Minibinder variants against Death on curing protein

The target is Death on curing protein from Halobacteriales.

Target sequence: MTDLDYPDAETIHTLHADIVVSDADTEPGVHSSADVESALEYIRGRGFFGQGPETIHEKAAHLMRLLVANHPYVDGNKRTALNTVELFYLLNGYHFAYEDESIRTILKEFAIQEQAVNIEHVIEYCRTHAVPED

Starting binder sequence: VIRLRDLDSIEQFALRLFRIIESVANDPELQEKYAEKFLEIVKDKGLSEKEKKKKLRKLAREYVKEWKKEKRKQ

In silico complex, binder last:
Amino acid sequence: MTDLDYPDAETIHTLHADIVVSDADTEPGVHSSADVESALEYIRGRGFFGQGPETIHEKAAHLMRLLVANHPYVDGNKRTALNTVELFYLLNGYHFAYEDESIRTILKEFAIQEQAVNIEHVIEYCRTHAVPED
Amino acid sequence: VIRLRDLDSIEQFALRLFRIIESVANDPELQEKYAEKFLEIVKDKGLSEKEKKKKLRKLAREYVKEWKKEKRKQ
Repeated sequence: MTDLDYPDAETIHTLHADIVVSDADTEPGVHSSADVESALEYIRGRGFFGQGPETIHEKAAHLMRLLVANHPYVDGNKRTALNTVELFYLLNGYHFAYEDESIRTILKEFAIQEQAVNIEHVIEYCRTHAVPED
Repeated sequence: VIRLRDLDSIEQFALRLFRIIESVANDPELQEKYAEKFLEIVKDKGLSEKEKKKKLRKLAREYVKEWKKEKRKQ
């Protein structure tokens, strides 16, 4: 297991709350705090659920997938997921240098047709766009 | 002469980065301390834009680390 720094659920809820305050068209509310906790436990890769993603890029892709597809918030799930992955990379010494249109397409596909998304392609996208710091 | 374009670009980078960190590490004293440190880097005429971005990202990681350390004491 790689020694990674993970955001906690409180952090993700805070990122969501900031999005709601910043955008009058975004509806507030939480459908399931448990889904946020479950996403975090899945990417930690140990203990509660058995096997999980191993590399930071696998963890980032799956974190993004779960925060969008499981829809833990009433609104703002895509932007919350993206900000969370940006923070996750930052905490671990990366800059996530995504292209706006590419990432919007990925997030939309997770929201609409998660089961049809090729997760390996998203993992590769994350790997090629996460720029190491030193 | 000050390169206004360079300051605007790096100011935008610093603001986006600081806003992400501020949202999660909401401690007013740390926010003020690190806002001053961010500004010092942005204004440093001896640093290239690339060097400023690198230092700003390092500073952001330090902010989160210090915030987590202070949170554990509580």

All structures and binding outcomes described here are computational predictions, and none has been measured experimentally.

(1) The first variant carries I21L in helix 1 of the binder. The starting design cannot be placed reliably on the target, so I21 has no assignable contacts. The mutation is expected to leave affinity about the same, and the starting design remains the running best. Exchanging one aliphatic side chain for its isomer leaves the placement unresolved.

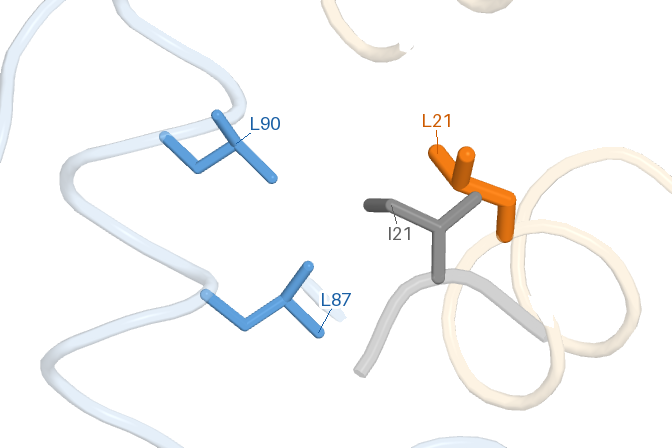
Binder mutation I21L, with the old side chain in gray, the new one in orange and target residues L87 and L90 in blue. These views use one predicted model apiece and draw its polar contacts as dashes; a bond that most other predictions lack is treated as absent in the text.

(2) V24L enlarges a hydrophobic side chain in helix 1, and K68Q removes a positive charge from helix 3. Neither original residue has a known partner. The pair is expected to neither help nor hurt and is not retained. There is still no dependable binding mode to interpret.

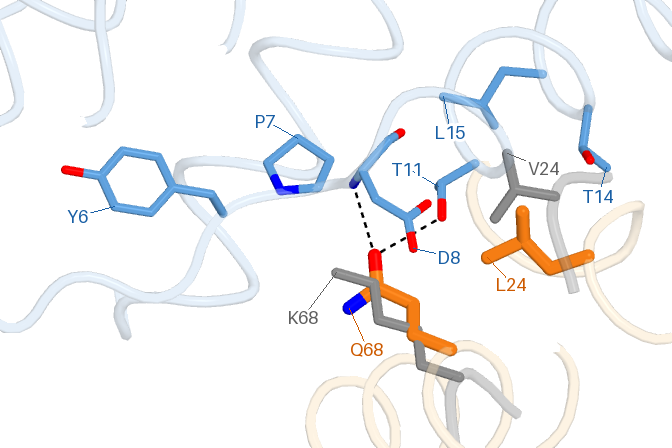
V24L and K68Q with target residues including Y6, T11, T14 and L15, the old binder superimposed on the new pose.

(3) K68N alone replaces the same lysine, whose contacts remain undefined, with a short amide. It is predicted to destabilize the complex and is dropped. No reliable interface is available to explain this, although asparagine suits helices less well than lysine or glutamine and may fray the end of helix 3.

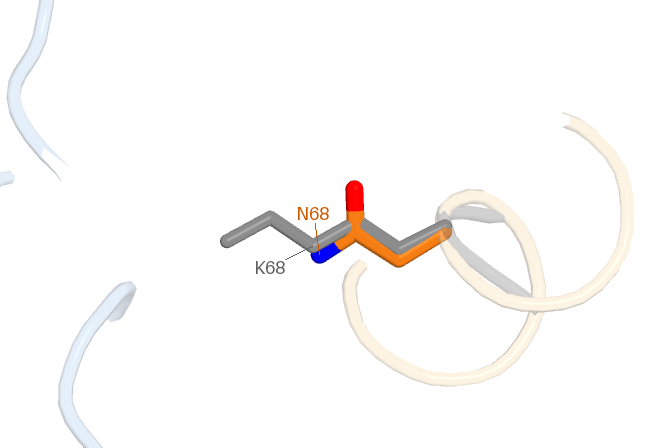
K68N, with the old binder superimposed on the new pose and no target residue near enough to show.

(4) I20F and S23A change two helix 1 residues that have no established contacts. Together they are expected to enhance affinity, and this variant becomes the running best. The binder now adopts a defined position. F20 rests against target L15, N83 and E86, while A23 lies against target T14 and L15 and forms a backbone hydrogen bond to T11. The larger ring plausibly buries more surface while alanine favors a closely approaching helix, but their contributions cannot be separated.

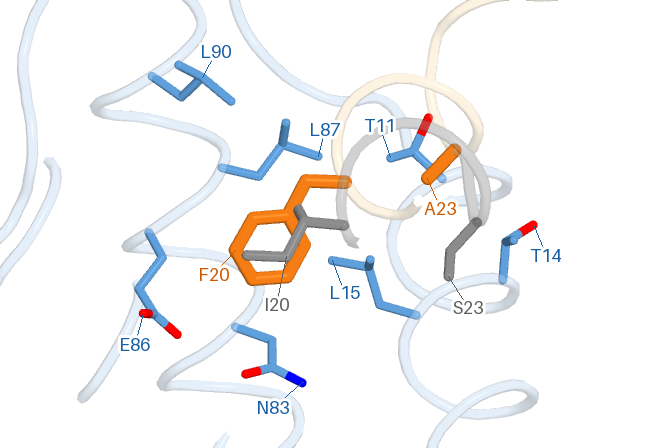
I20F and S23A among target residues T11, T14, L15, N83, E86, L87 and L90.

(5) R57E reverses the charge of a helix 3 residue that leans on target H95. The mutation is predicted to destabilize the complex severely and is discarded. The binder no longer has a well-defined position. A carboxylate may be poorly tolerated here, perhaps because this edge of the site lies near the target's acidic C-terminus.

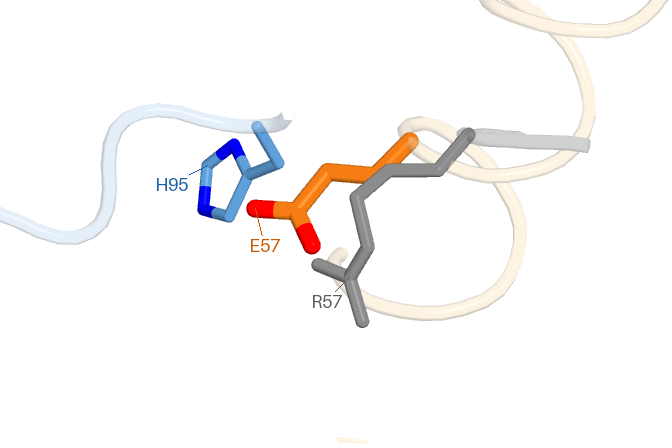
R57E beside target H95.

(6) This variant combines R16L and F20Y in helix 1. R16 forms a hydrogen bond to target N83 and a salt bridge with E86, and F20 touches both residues as well as L15. The pair is expected to hurt greatly, so the running best stands. Placement becomes uncertain. Leucine cannot supply the arginine's polar bonds, and tyrosine may bury a hydroxyl without a partner; either could account for the loss.

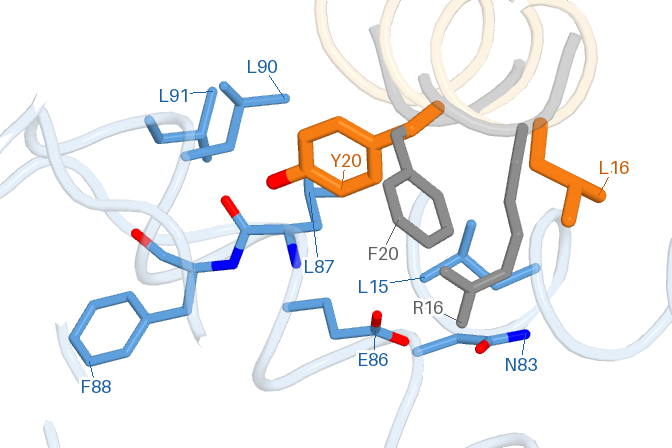
R16L and F20Y overlaid on the earlier pose, with target residues including L15, N83, E86 and L87.

(7) R61F puts an aromatic ring in helix 3, where the arginine forms a salt bridge with target E133 and a hydrogen bond to its backbone. The mutation is predicted to stabilize the complex and joins the running best. F61 contacts target L90, G93, Y94 and E133. Binder K65 now takes over the salt bridge to E133, and binder R57 gains a hydrogen bond to target H95. The ring probably helps by covering a largely nonpolar patch while a neighbor preserves the charge pairing.

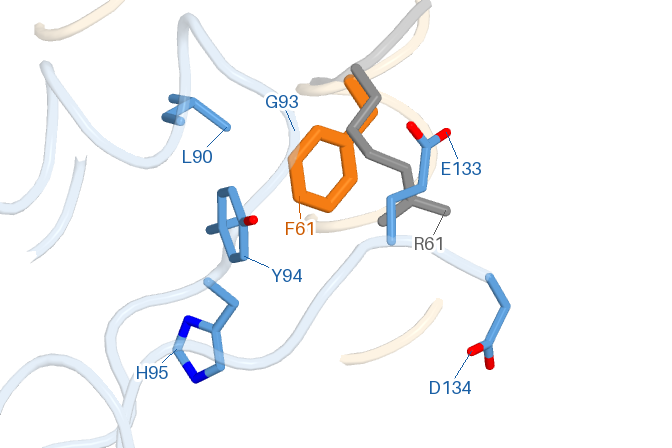
R61F with target L90, G93, Y94, H95, E133 and D134.

(8) R3K in the binder's N-terminal loop is paired with A23R in helix 1. R3 only grazes target A24, whereas A23 sits against target T11, T14 and L15. The variant is expected to reduce affinity sharply and is set aside. Its contacts cannot be assigned. Crowding by a long arginine in the space occupied by alanine seems the likelier cause, though R3K may contribute.

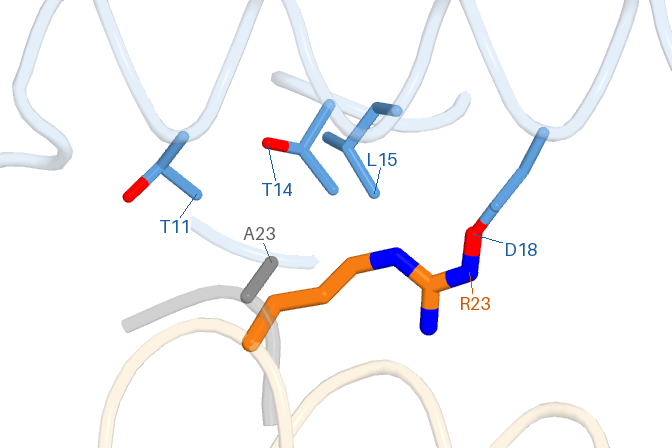
A23R with target T11, T14, L15 and D18.

(9) R19Y replaces a helix 1 arginine that forms a salt bridge with target D18, and V64M lengthens a helix 3 residue that touches target L91. The combination is predicted to destabilize the complex strongly and is not kept. No trustworthy binding mode remains. The lost charge pair or a poor fit of either new side chain could be responsible.

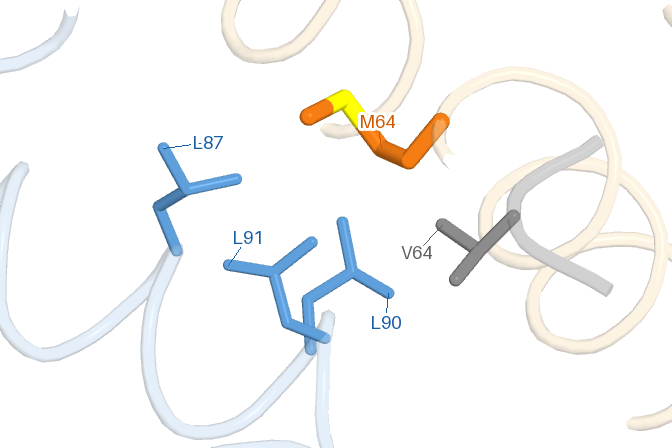
V64M near target L87, L90 and L91.

(10) A23L enlarges the alanine beside target T11, T14 and L15, while R57D replaces the arginine hydrogen-bonded to target H95. The variant is expected to hurt, leaving the running best unchanged. L23 retains only the contact with T14, and D57 still touches H95 but makes no hydrogen bond. This fits both limited room at position 23 and an aversion to acidic residues at position 57, without isolating either.

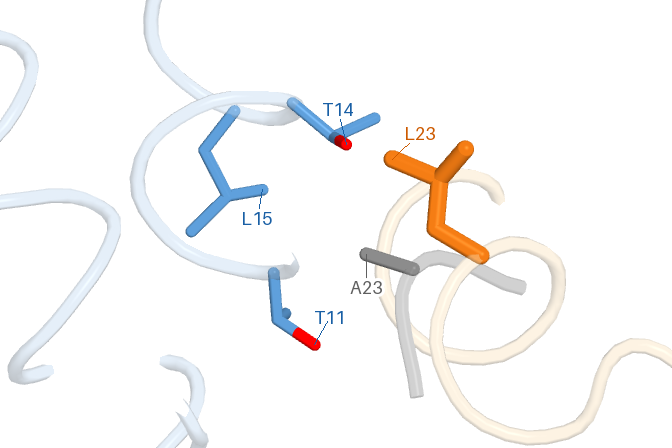
A23L with target T11, T14 and L15.

(11) R16Y alone replaces the helix 1 arginine that bonds to target N83 and E86. It is expected to reduce affinity greatly and is rejected. Y16 scarcely reaches either residue, and the binder shifts: its I21, A23 and V24 lose their packing against target L90, T14 and T11, respectively. The arginine's polar bonds therefore appear to anchor helix 1, a role that a neutral, rigid ring does not fill.

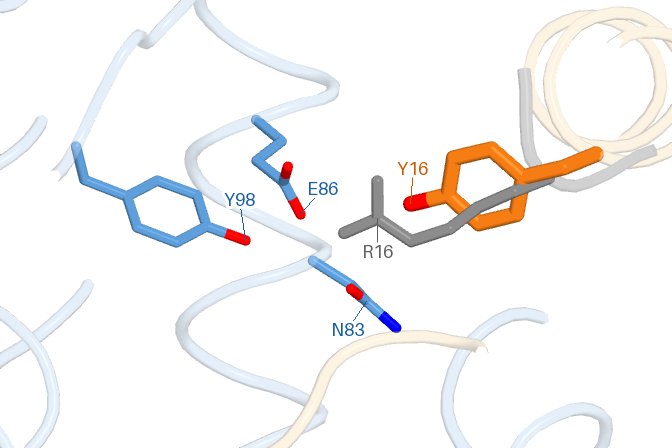
R16Y with target N83, E86 and Y98.

(12) R57V places a small hydrophobic residue in helix 3, where arginine lies against target H95 and hydrogen-bonds to it. The mutation is predicted to stabilize the complex substantially and is carried forward. V57 still touches H95, and the wider interface readjusts. Binder F13 now meets H95 too, L17 meets target L90, and R16 adds a hydrogen bond to target Y98. In exchange, F20 loses target L15, I21 loses L90, and A23 loses its backbone bond to target T11. A compact, uncharged side chain may let the earlier turns of helix 1 settle against the target, outweighing these losses.

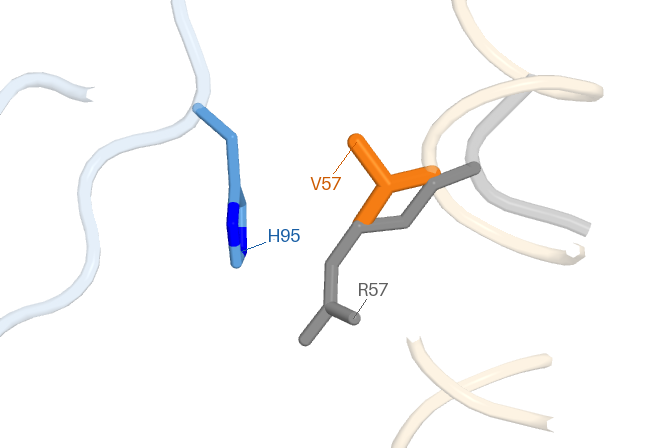
R57V beside target H95.

(13) V24N introduces a polar group where helix 1 contacts target T11 and L91. It comes with F61R, which restores arginine in place of the ring covering target L90, G93, Y94 and E133. The pair is expected to hurt severely and is discarded. The binder cannot be positioned with confidence, plausibly because hydrophobic packing is removed from two helices at once. Variant 7 already favors phenylalanine at position 61, but the separate cost of V24N is unknown.

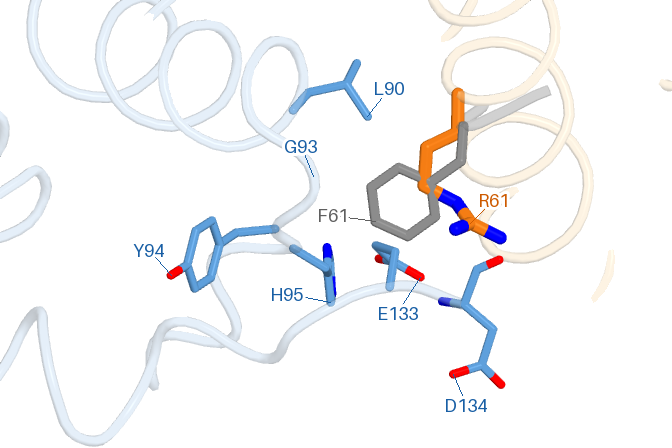
F61R with target L90, G93, Y94, H95, E133 and D134.

(14) R5K in the N-terminal loop and I21A in helix 1 alter residues with only marginal contacts, R5 to target D23 and A24, and I21 to target L87. The variant is expected to reduce affinity by a wide margin, and the running best is retained. The binding mode becomes unreliable, which such light contacts do not explain. I21 may support the binder's own fold in a way that alanine cannot.

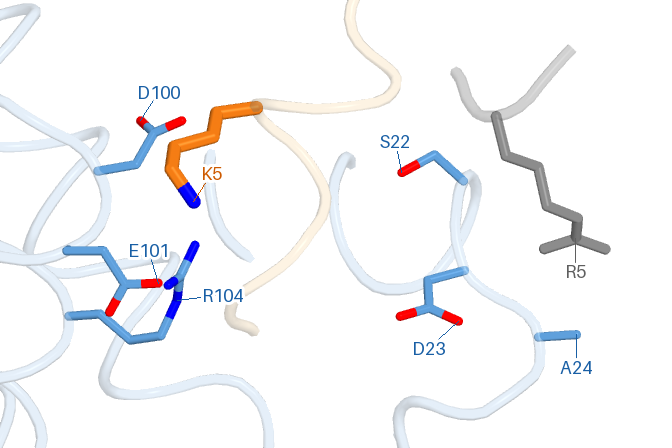
R5K overlaid on the earlier pose, with target S22, D23, A24, D100, E101 and R104.

(15) L4Y changes a loop residue that brushes target S22, and R19N changes a helix 1 residue that by now only skims target D18 and S22. The pair is expected to enhance affinity, and both mutations enter the running best. Neither new side chain contacts the target consistently, so the interface offers no direct explanation and neither mutation can be credited alone.

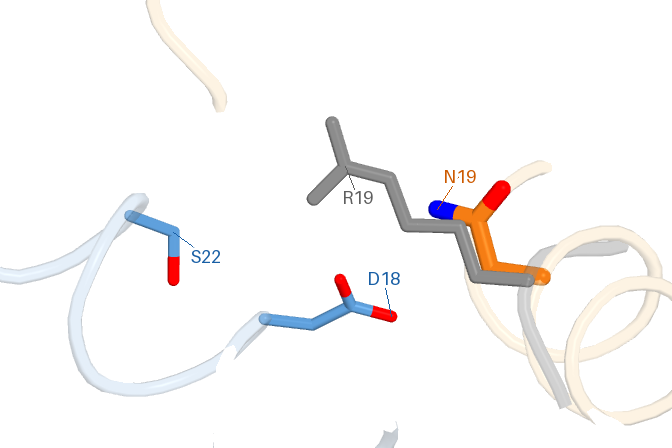
R19N near target D18 and S22.

(16) R3Y in the N-terminal loop and L39K in helix 2 replace residues with no persistent target contact. The variant is predicted to destabilize the complex greatly and is not adopted. Contacts nevertheless appear: binder Y3 and Y4 rest on target S22, and binder V1 on target V21, while K39 finds no stable target partner. These additions do not account for the outcome. A charge in place of leucine may instead disturb packing between the binder's helices.

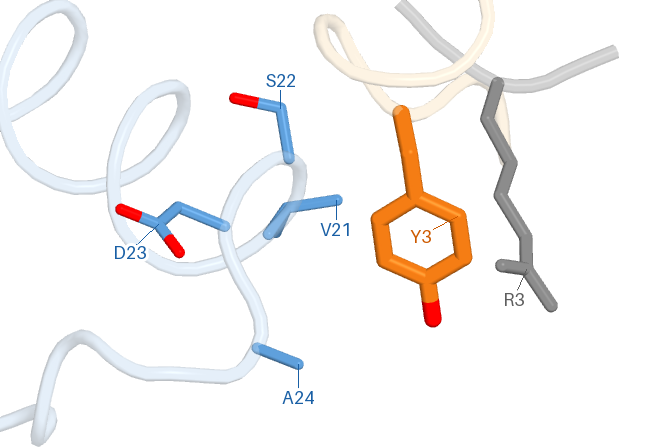
R3Y with target V21, S22, D23 and A24.

The best design overall is variant 15, which carries L4Y, R19N, I20F, S23A, R57V and R61F. It has a confidently modelled interface and is predicted to bind far better than the starting design.

Final binder sequence: VIRYRDLDSIEQFALRLFNFIEAVANDPELQEKYAEKFLEIVKDKGLSEKEKKKKLVKLAFEYVKEWKKEKRKQ

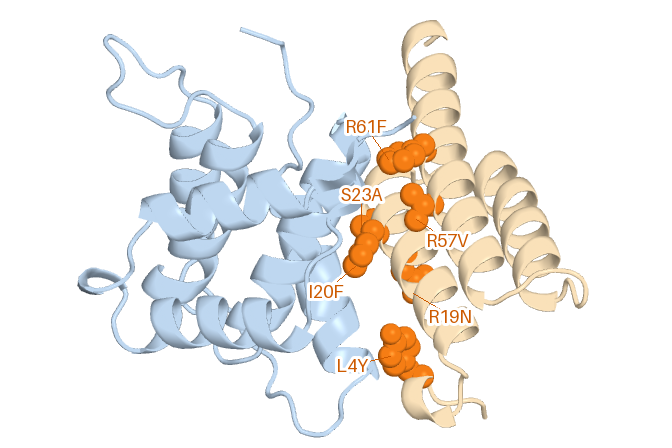
The whole final complex, with the target in pale blue, the binder in pale orange and side chains that differ from the start as orange spheres.

Against this target, the predictions favor a hydrophobic face on helices 1 and 3, bordered by positive charges. Its center is a pair of phenylalanines, F20 against target N83, E86, L87 and L90, and F61 against target L90, G93, Y94 and E133. Small nonpolar residues suit the surrounding positions: A23 at target T14 and L15, V24 at T11, V57 at H95 and V64 at L91. Binder F13 and L17 extend the packing over target H95 and L90. At the border, arginine is favored at position 16 to engage target N83, E86 and Y98, while binder K65 and K68 pair with target E133 and D5, and K68 also hydrogen-bonds to the backbone of target L91.

The predictions most clearly disfavor an acidic residue at binder position 57 and the loss of R16. With less certainty, because these mutations occur in pairs, they also disfavor bulk at position 23, added polarity at 20 or 24, and the removal of hydrophobic side chains at 21 or 39 that may support the binder's fold.